# A nanobody against a lipoyl-binding domain protein

An aspartate, set beside a tyrosine in a short loop between two strands, marks this site on the lipoyl-binding domain-containing protein of Polycladospora coralii. The binder was a 118-residue nanobody. All structures and binding outcomes here came from computational prediction, and none was measured.

Target sequence: MIVRINRIKNSNSRGTIVEVASDYGTIEATWMGEVPDLQKLYDVEFDIPIKLRWGNEIKKSNHNSYSIYSFSESTCLIGKIVSSDRVDNCTLFKIGNSNVLLETIGEVYEAGSMIEVTTPEVLLYNTHV

Starting nanobody: QVKLEESGGGLVQAGGSLRLSCAASGSLGTVGLMGWFRQAPGKEREFVADINLRTGGTYYADSVKGRFTIYRDNYKNTVYLQMNSLKPEDTAVYYCNALDARRGQTYWGQGTQVTVSS

Here is the predicted structure of the unmutated complex.
């Protein structure tokens, strides 16, 4: 996913807190690795560092548009289930053409379903592409 | 190509209100996000607010939350910034911005001056 760095804030134990803009919205996230440059565009991978419970952090969405947005102390991501692997409890989730691997608990929704994912933190990794 | 034209800047007393407008001309194409930045003299340009053109979702800088509202006219390629409870610290040139992250393009307006007197 392509993002622009709108603001560089303080650091946390994992990395640098940034405000990033994408085609799907603007959020606060944790930037992993070397501090990015303001106003620069980066291709990033998203990681959600917690286990997500179906019916709790993950809910069915009635919206058919991809979105990322901040709400209170959390980040919400609206996207589509691509596939799930019951062996390691991972779900491949997409926002536009960008994939995010989710670690999940509980009963999986049907592939192709639109879902809303709520997480207290999103990690960003520069792909250097 | 997208061209952005700001309007609605001016001089206002502290506690007053202004509404900025940003009209986009040309095709927006794959532009997903429009918003506002501001720059006071001797300071770096700072983010103010933006709106997702697909969902209407908004994001605000902490310094303006609760005082500023960004919204879009669904029938025009125009984004508005309603600025209420203005403070002298809000004095800056306000720039409209459009982001087309898919094409790696950022578009800027020429800016509009907002001056808040005490």

Numbering is sequential along each chain and follows no antibody scheme. Each round made substitutions in the reference, the best nanobody up to that point.

## The starting interface

The backbone of binder R54, A101 and R102 or their side chains held target D23 through hydrogen bonds, while binder D100 placed a like charge nearby. In CDR2, N52 bonded to the backbone of target Y24 and D50 to target T26. Binder Y59 bonded to target E19 and lay against E19, T26, I27 and S70.

Target R4 took a hydrogen bond from binder N97 and was covered by F37 and L99, the latter also resting on target A21 and S22. Framework F47 met target N6, and framework D62 formed a salt bridge with target K9.

## CDR3 near target D23 and L41

Round 1 introduced D100A/T106A, and predicted affinity fell sharply. A100 removed the like charge near target D23 and only grazed that residue, while position 106 remained marginal to target R4. Binder F37 gained packing on target N6, and Y59 lost it on target S70. These contacts hardly explain the loss, though D100 may have helped shape CDR3.

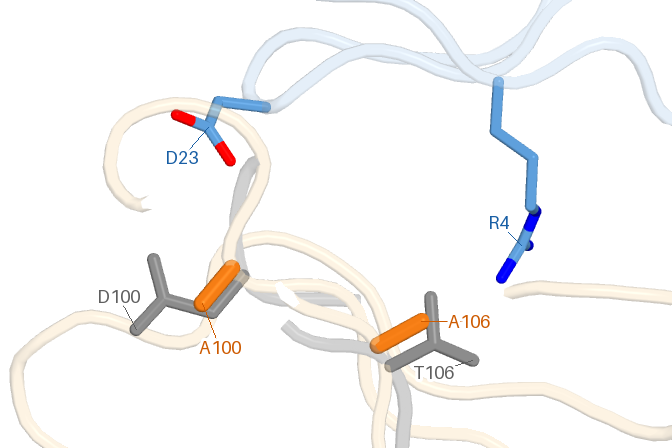
D100A/T106A with target R4 and D23, showing old side chains in gray, new ones in orange and target residues in blue. Throughout, dashed lines are the polar contacts of just the one model drawn; the text follows the consensus of the predictions, so the two can differ.

In round 2, G104S brought a predicted loss. The glycine had brushed target L41, and serine brushed both I2 and L41. Binder R54 gained packing on target Y24 and T106 a hydrogen bond to target R4, without net benefit. A short polar side chain may be poorly suited to these hydrophobic neighbours.

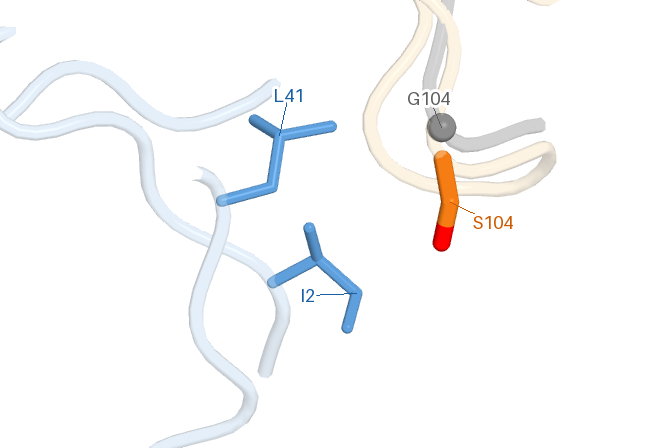
G104S with target I2 and L41.

## The target's strand face

Y59K/N97I, in round 3, gave a large predicted loss. The pair removed the ring and hydrogen bond at target E19 along with the bond to target R4, and the variant could not be placed with confidence. Lysine might seem a natural partner for glutamate, but either substitution could have undone the complex.

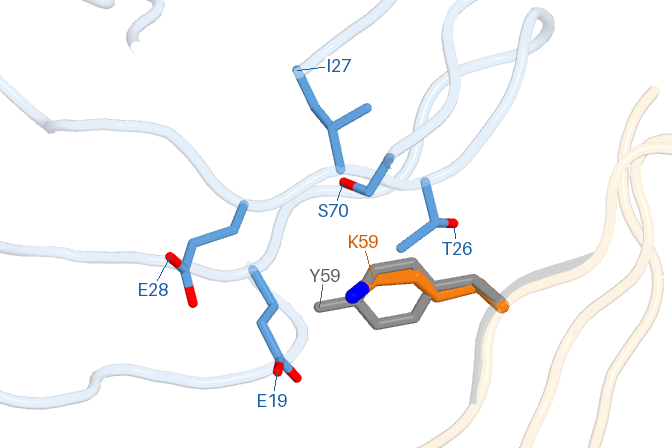
Y59K, laid onto the earlier design's pose, with target E19, T26, I27, E28 and S70.

Round 4 tried T55N/Y59W, and predicted affinity dropped steeply. W59 kept the bond to target E19 and most of the packing, losing I27, while N55 stayed peripheral. Binder D50 gained bonds to target R4 and N6, and R45 to target Q39, but the bonds from N52 and R54 to the target loop disappeared, as did the K9 salt bridge. The bulkier ring may have shifted the nanobody, although T55N cannot be excluded.

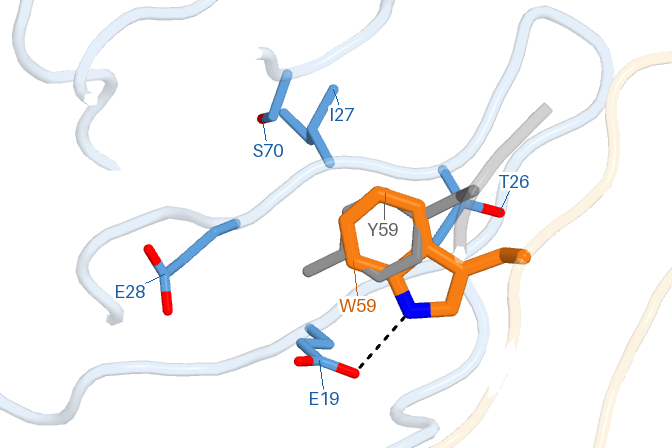
Y59W with target E19, T26, I27, E28 and S70.

With L33R/L99I in round 5, predicted affinity fell a long way. No reliable pose emerged. Binder L33 had lightly touched target A21, S22, G25 and T26, and L99 had lain against R4, A21 and S22. A long charged side chain or a differently branched one could have crowded this patch of mostly small residues.

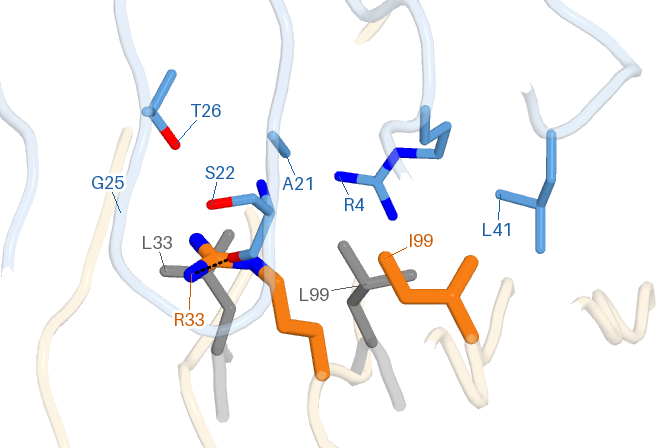
L33R/L99I with target R4, A21, S22, G25, T26 and L41.

## The CDR3 loop and position 59

Round 6 made A101G, and predicted affinity rose. Glycine gave up the alanine's packing on target I2 but preserved the backbone hydrogen bond to target D23. Binder T106 gained a bond to target R4, while R54 lost its bond to D23 and D62 its salt bridge. Glycine's backbone freedom may have let CDR3 settle more comfortably. This variant became the reference.

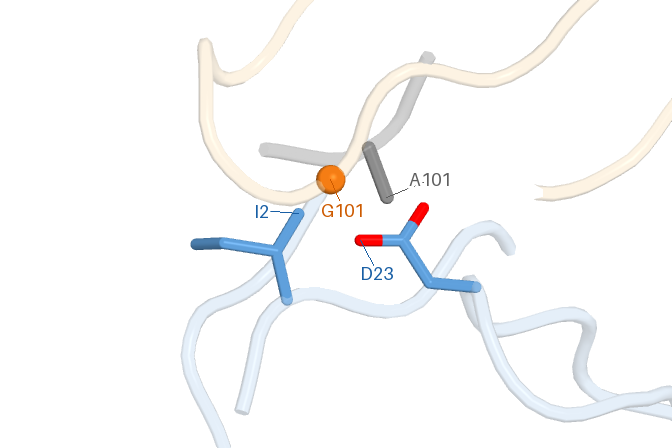
A101G with target I2 and D23.

Y59F/G104M left predicted affinity about level in round 7. F59 lacked the hydrogen bond to target E19 but still covered E19, T26 and I27, and added S70. M104 reached target I2. The tyrosine hydroxyl appeared dispensable, unless methionine was masking its loss.

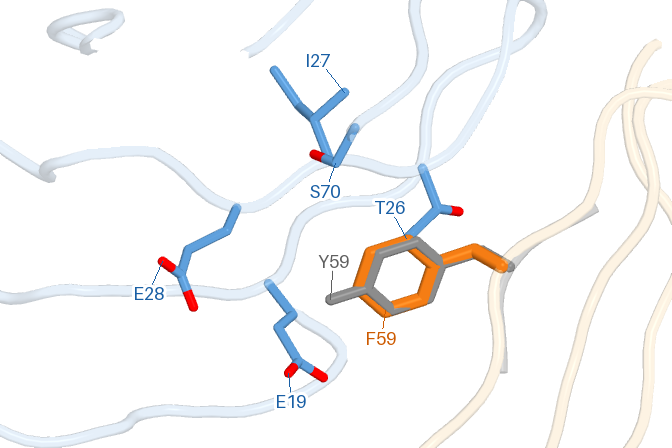
Y59F with target E19, T26, I27, E28 and S70.

Round 8 tested Y59Q alone, for a large predicted loss. Glutamine can donate a hydrogen bond, yet it offers no flat ring to replace the tyrosine over target E19, T26 and I27, and the pose became uncertain. Taken with the other variants at 59, this suggested that a six-membered aromatic ring mattered more than the bond.

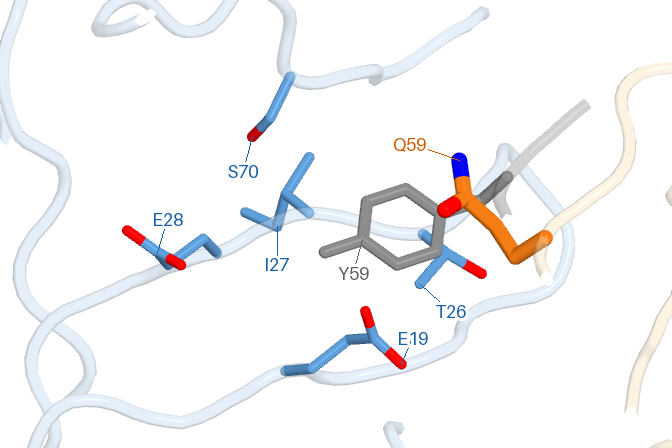
Y59Q with target E19, T26, I27, E28 and S70.

Predicted affinity also fell heavily with L99D/D100Y in round 9. The complex could not be confidently modelled. Aspartate replaced the leucine on target A21 and S22, where burying a charge would probably be costly, and tyrosine replaced the acid near target D23. Their separate effects remained unknown.

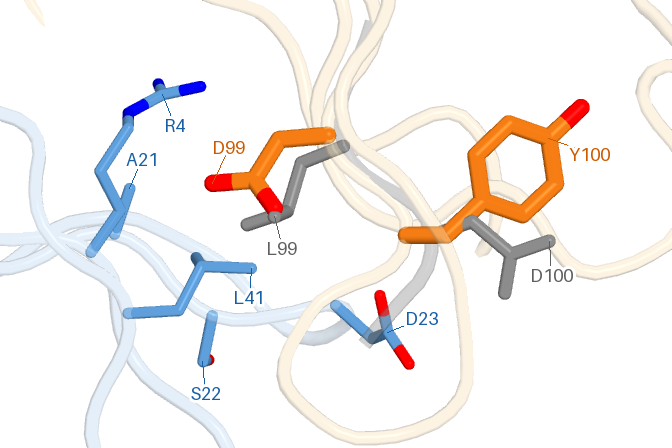
L99D/D100Y, laid onto the earlier design's pose, with target R4, A21, S22, D23 and L41.

## The flanks at target L41 and Y24

Round 10 made G104M by itself, and predicted affinity held steady. Methionine lay against target I2 and L41, where glycine had only skimmed L41, so added hydrophobic contact was evidently not enough. The result also made it less likely that methionine had concealed a cost of Y59F.

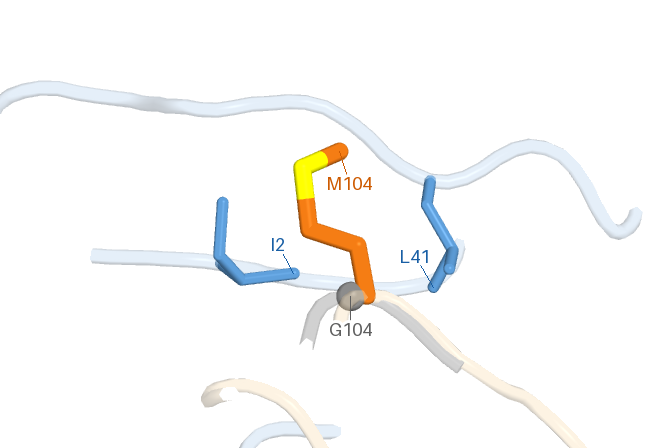
G104M with target I2 and L41.

In round 11, N52V/G104R produced a predicted gain. V52 exchanged a hydrogen bond to the backbone of target Y24 for packing against that residue. R104 lay along target I2 and L41 and bonded to the backbone of V129, the target's C-terminal residue. Binder L33 lost some packing on target A21 and G25, and Y59 on target I27.

Arginine combines a long nonpolar stem with a polar tip, which may explain how it differed from serine and methionine, but valine could equally have supplied the gain. Both substitutions were carried into the new reference.

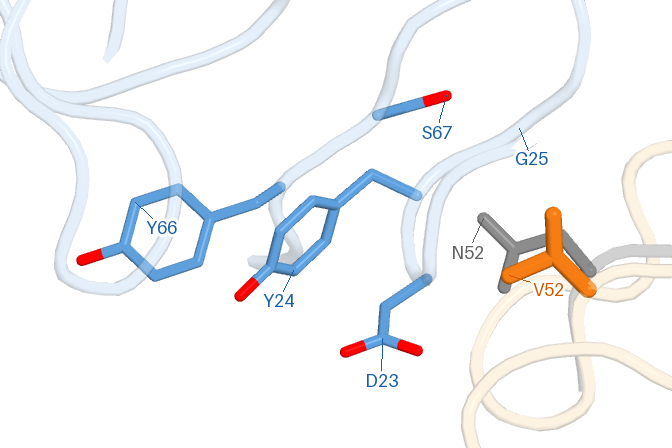
N52V with target D23, Y24, G25, Y66 and S67.

## CDR1 and the surroundings of target D23

L33Y lowered predicted affinity in round 12. Where leucine had made only glancing contacts, tyrosine bonded to target R4 and N6 and rested on A21. However, binder R102 lost its backbone bond to target D23. The larger side chain may have displaced CDR3, consistent with the possible crowding by arginine at this position.

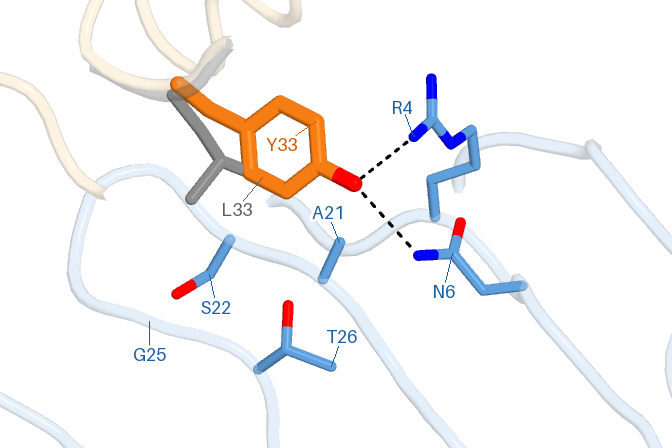
L33Y with target R4, N6, A21, S22, G25 and T26.

Round 13, R102L, made little difference to predicted affinity. The hydrogen bond to target D23 came from the binder's backbone and survived, so the arginine's positive charge seemed to contribute little.

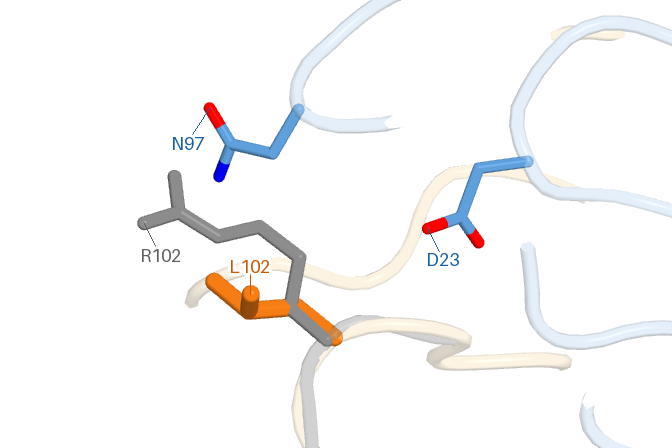
R102L with target D23 and N97.

For T30N in round 14, predicted affinity was essentially unchanged. Both small polar side chains sat at the fringe, scarcely reaching target D23.

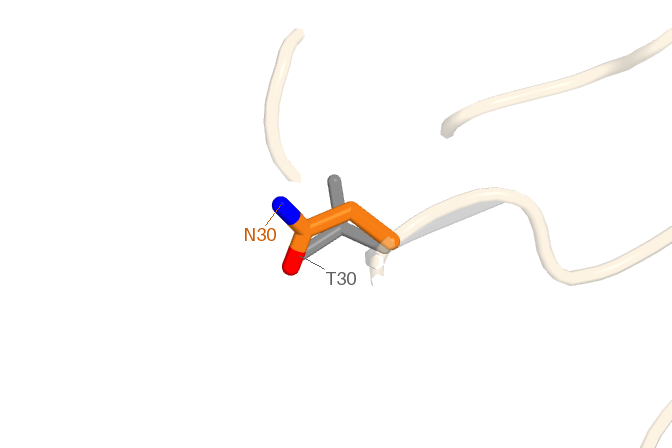
T30N, with no target residue close enough to be drawn.

Round 15 combined R102S/T106A, with no clear predicted gain or loss. Serine preserved the backbone bond to target D23, and alanine lost only a faint contact with target R4. This tolerance of T106A pointed toward D100A as the cause of the loss in round 1, although the backgrounds differed.

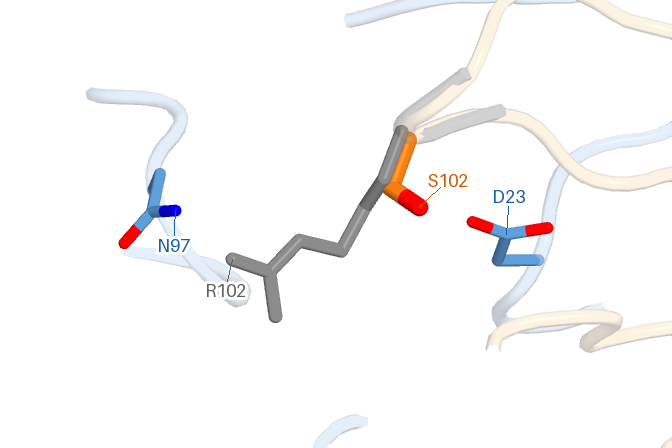
R102S with target D23 and N97.

## The interface as a whole

The best design was the reference from round 11, carrying N52V/A101G/G104R. Its predicted affinity was far above that of the start, and its interface was modelled with confidence.

Final nanobody: QVKLEESGGGLVQAGGSLRLSCAASGSLGTVGLMGWFRQAPGKEREFVADIVLRTGGTYYADSVKGRFTIYRDNYKNTVYLQMNSLKPEDTAVYYCNALDGRRRQTYWGQGTQVTVSS

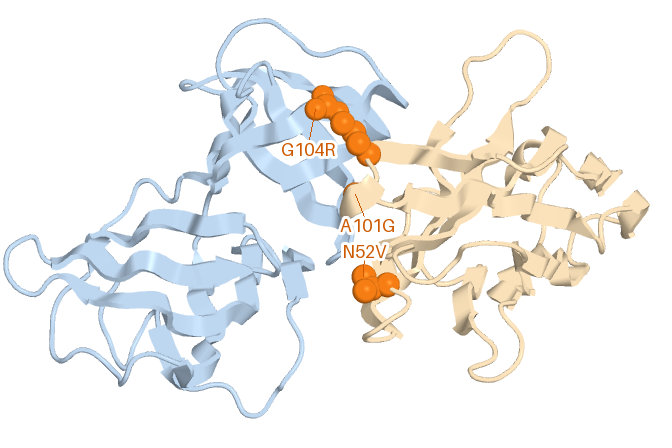
The whole final complex, with the target in pale blue, the binder in pale orange and side chains that differ from the start as orange spheres.

The predictions favored tyrosine or phenylalanine at binder position 59, over target E19 and T26, and backbone hydrogen bonds from 101 and 102 to target D23. Glycine was preferred to alanine at 101, whereas the side chains at 30, 102 and 106 tolerated the changes tried. On the flanks, valine at 52 against target Y24 and arginine at 104 across target I2, L41 and V129 were favored as a pair.

Binder D50 on target T26, and F37 and F47 over target R4 and N6, persisted but were never varied. N97, L99 and D100 seemed worth keeping, even with the like charge at 100, though each was changed only alongside another residue. The predictions argued against larger side chains at 33, serine at 104 and glutamine at 59, and less certainly against lysine or tryptophan there. New hydrogen bonds elsewhere did not rescue variants that loosened their hold on the target's D23–Y24 loop without a better fit in return.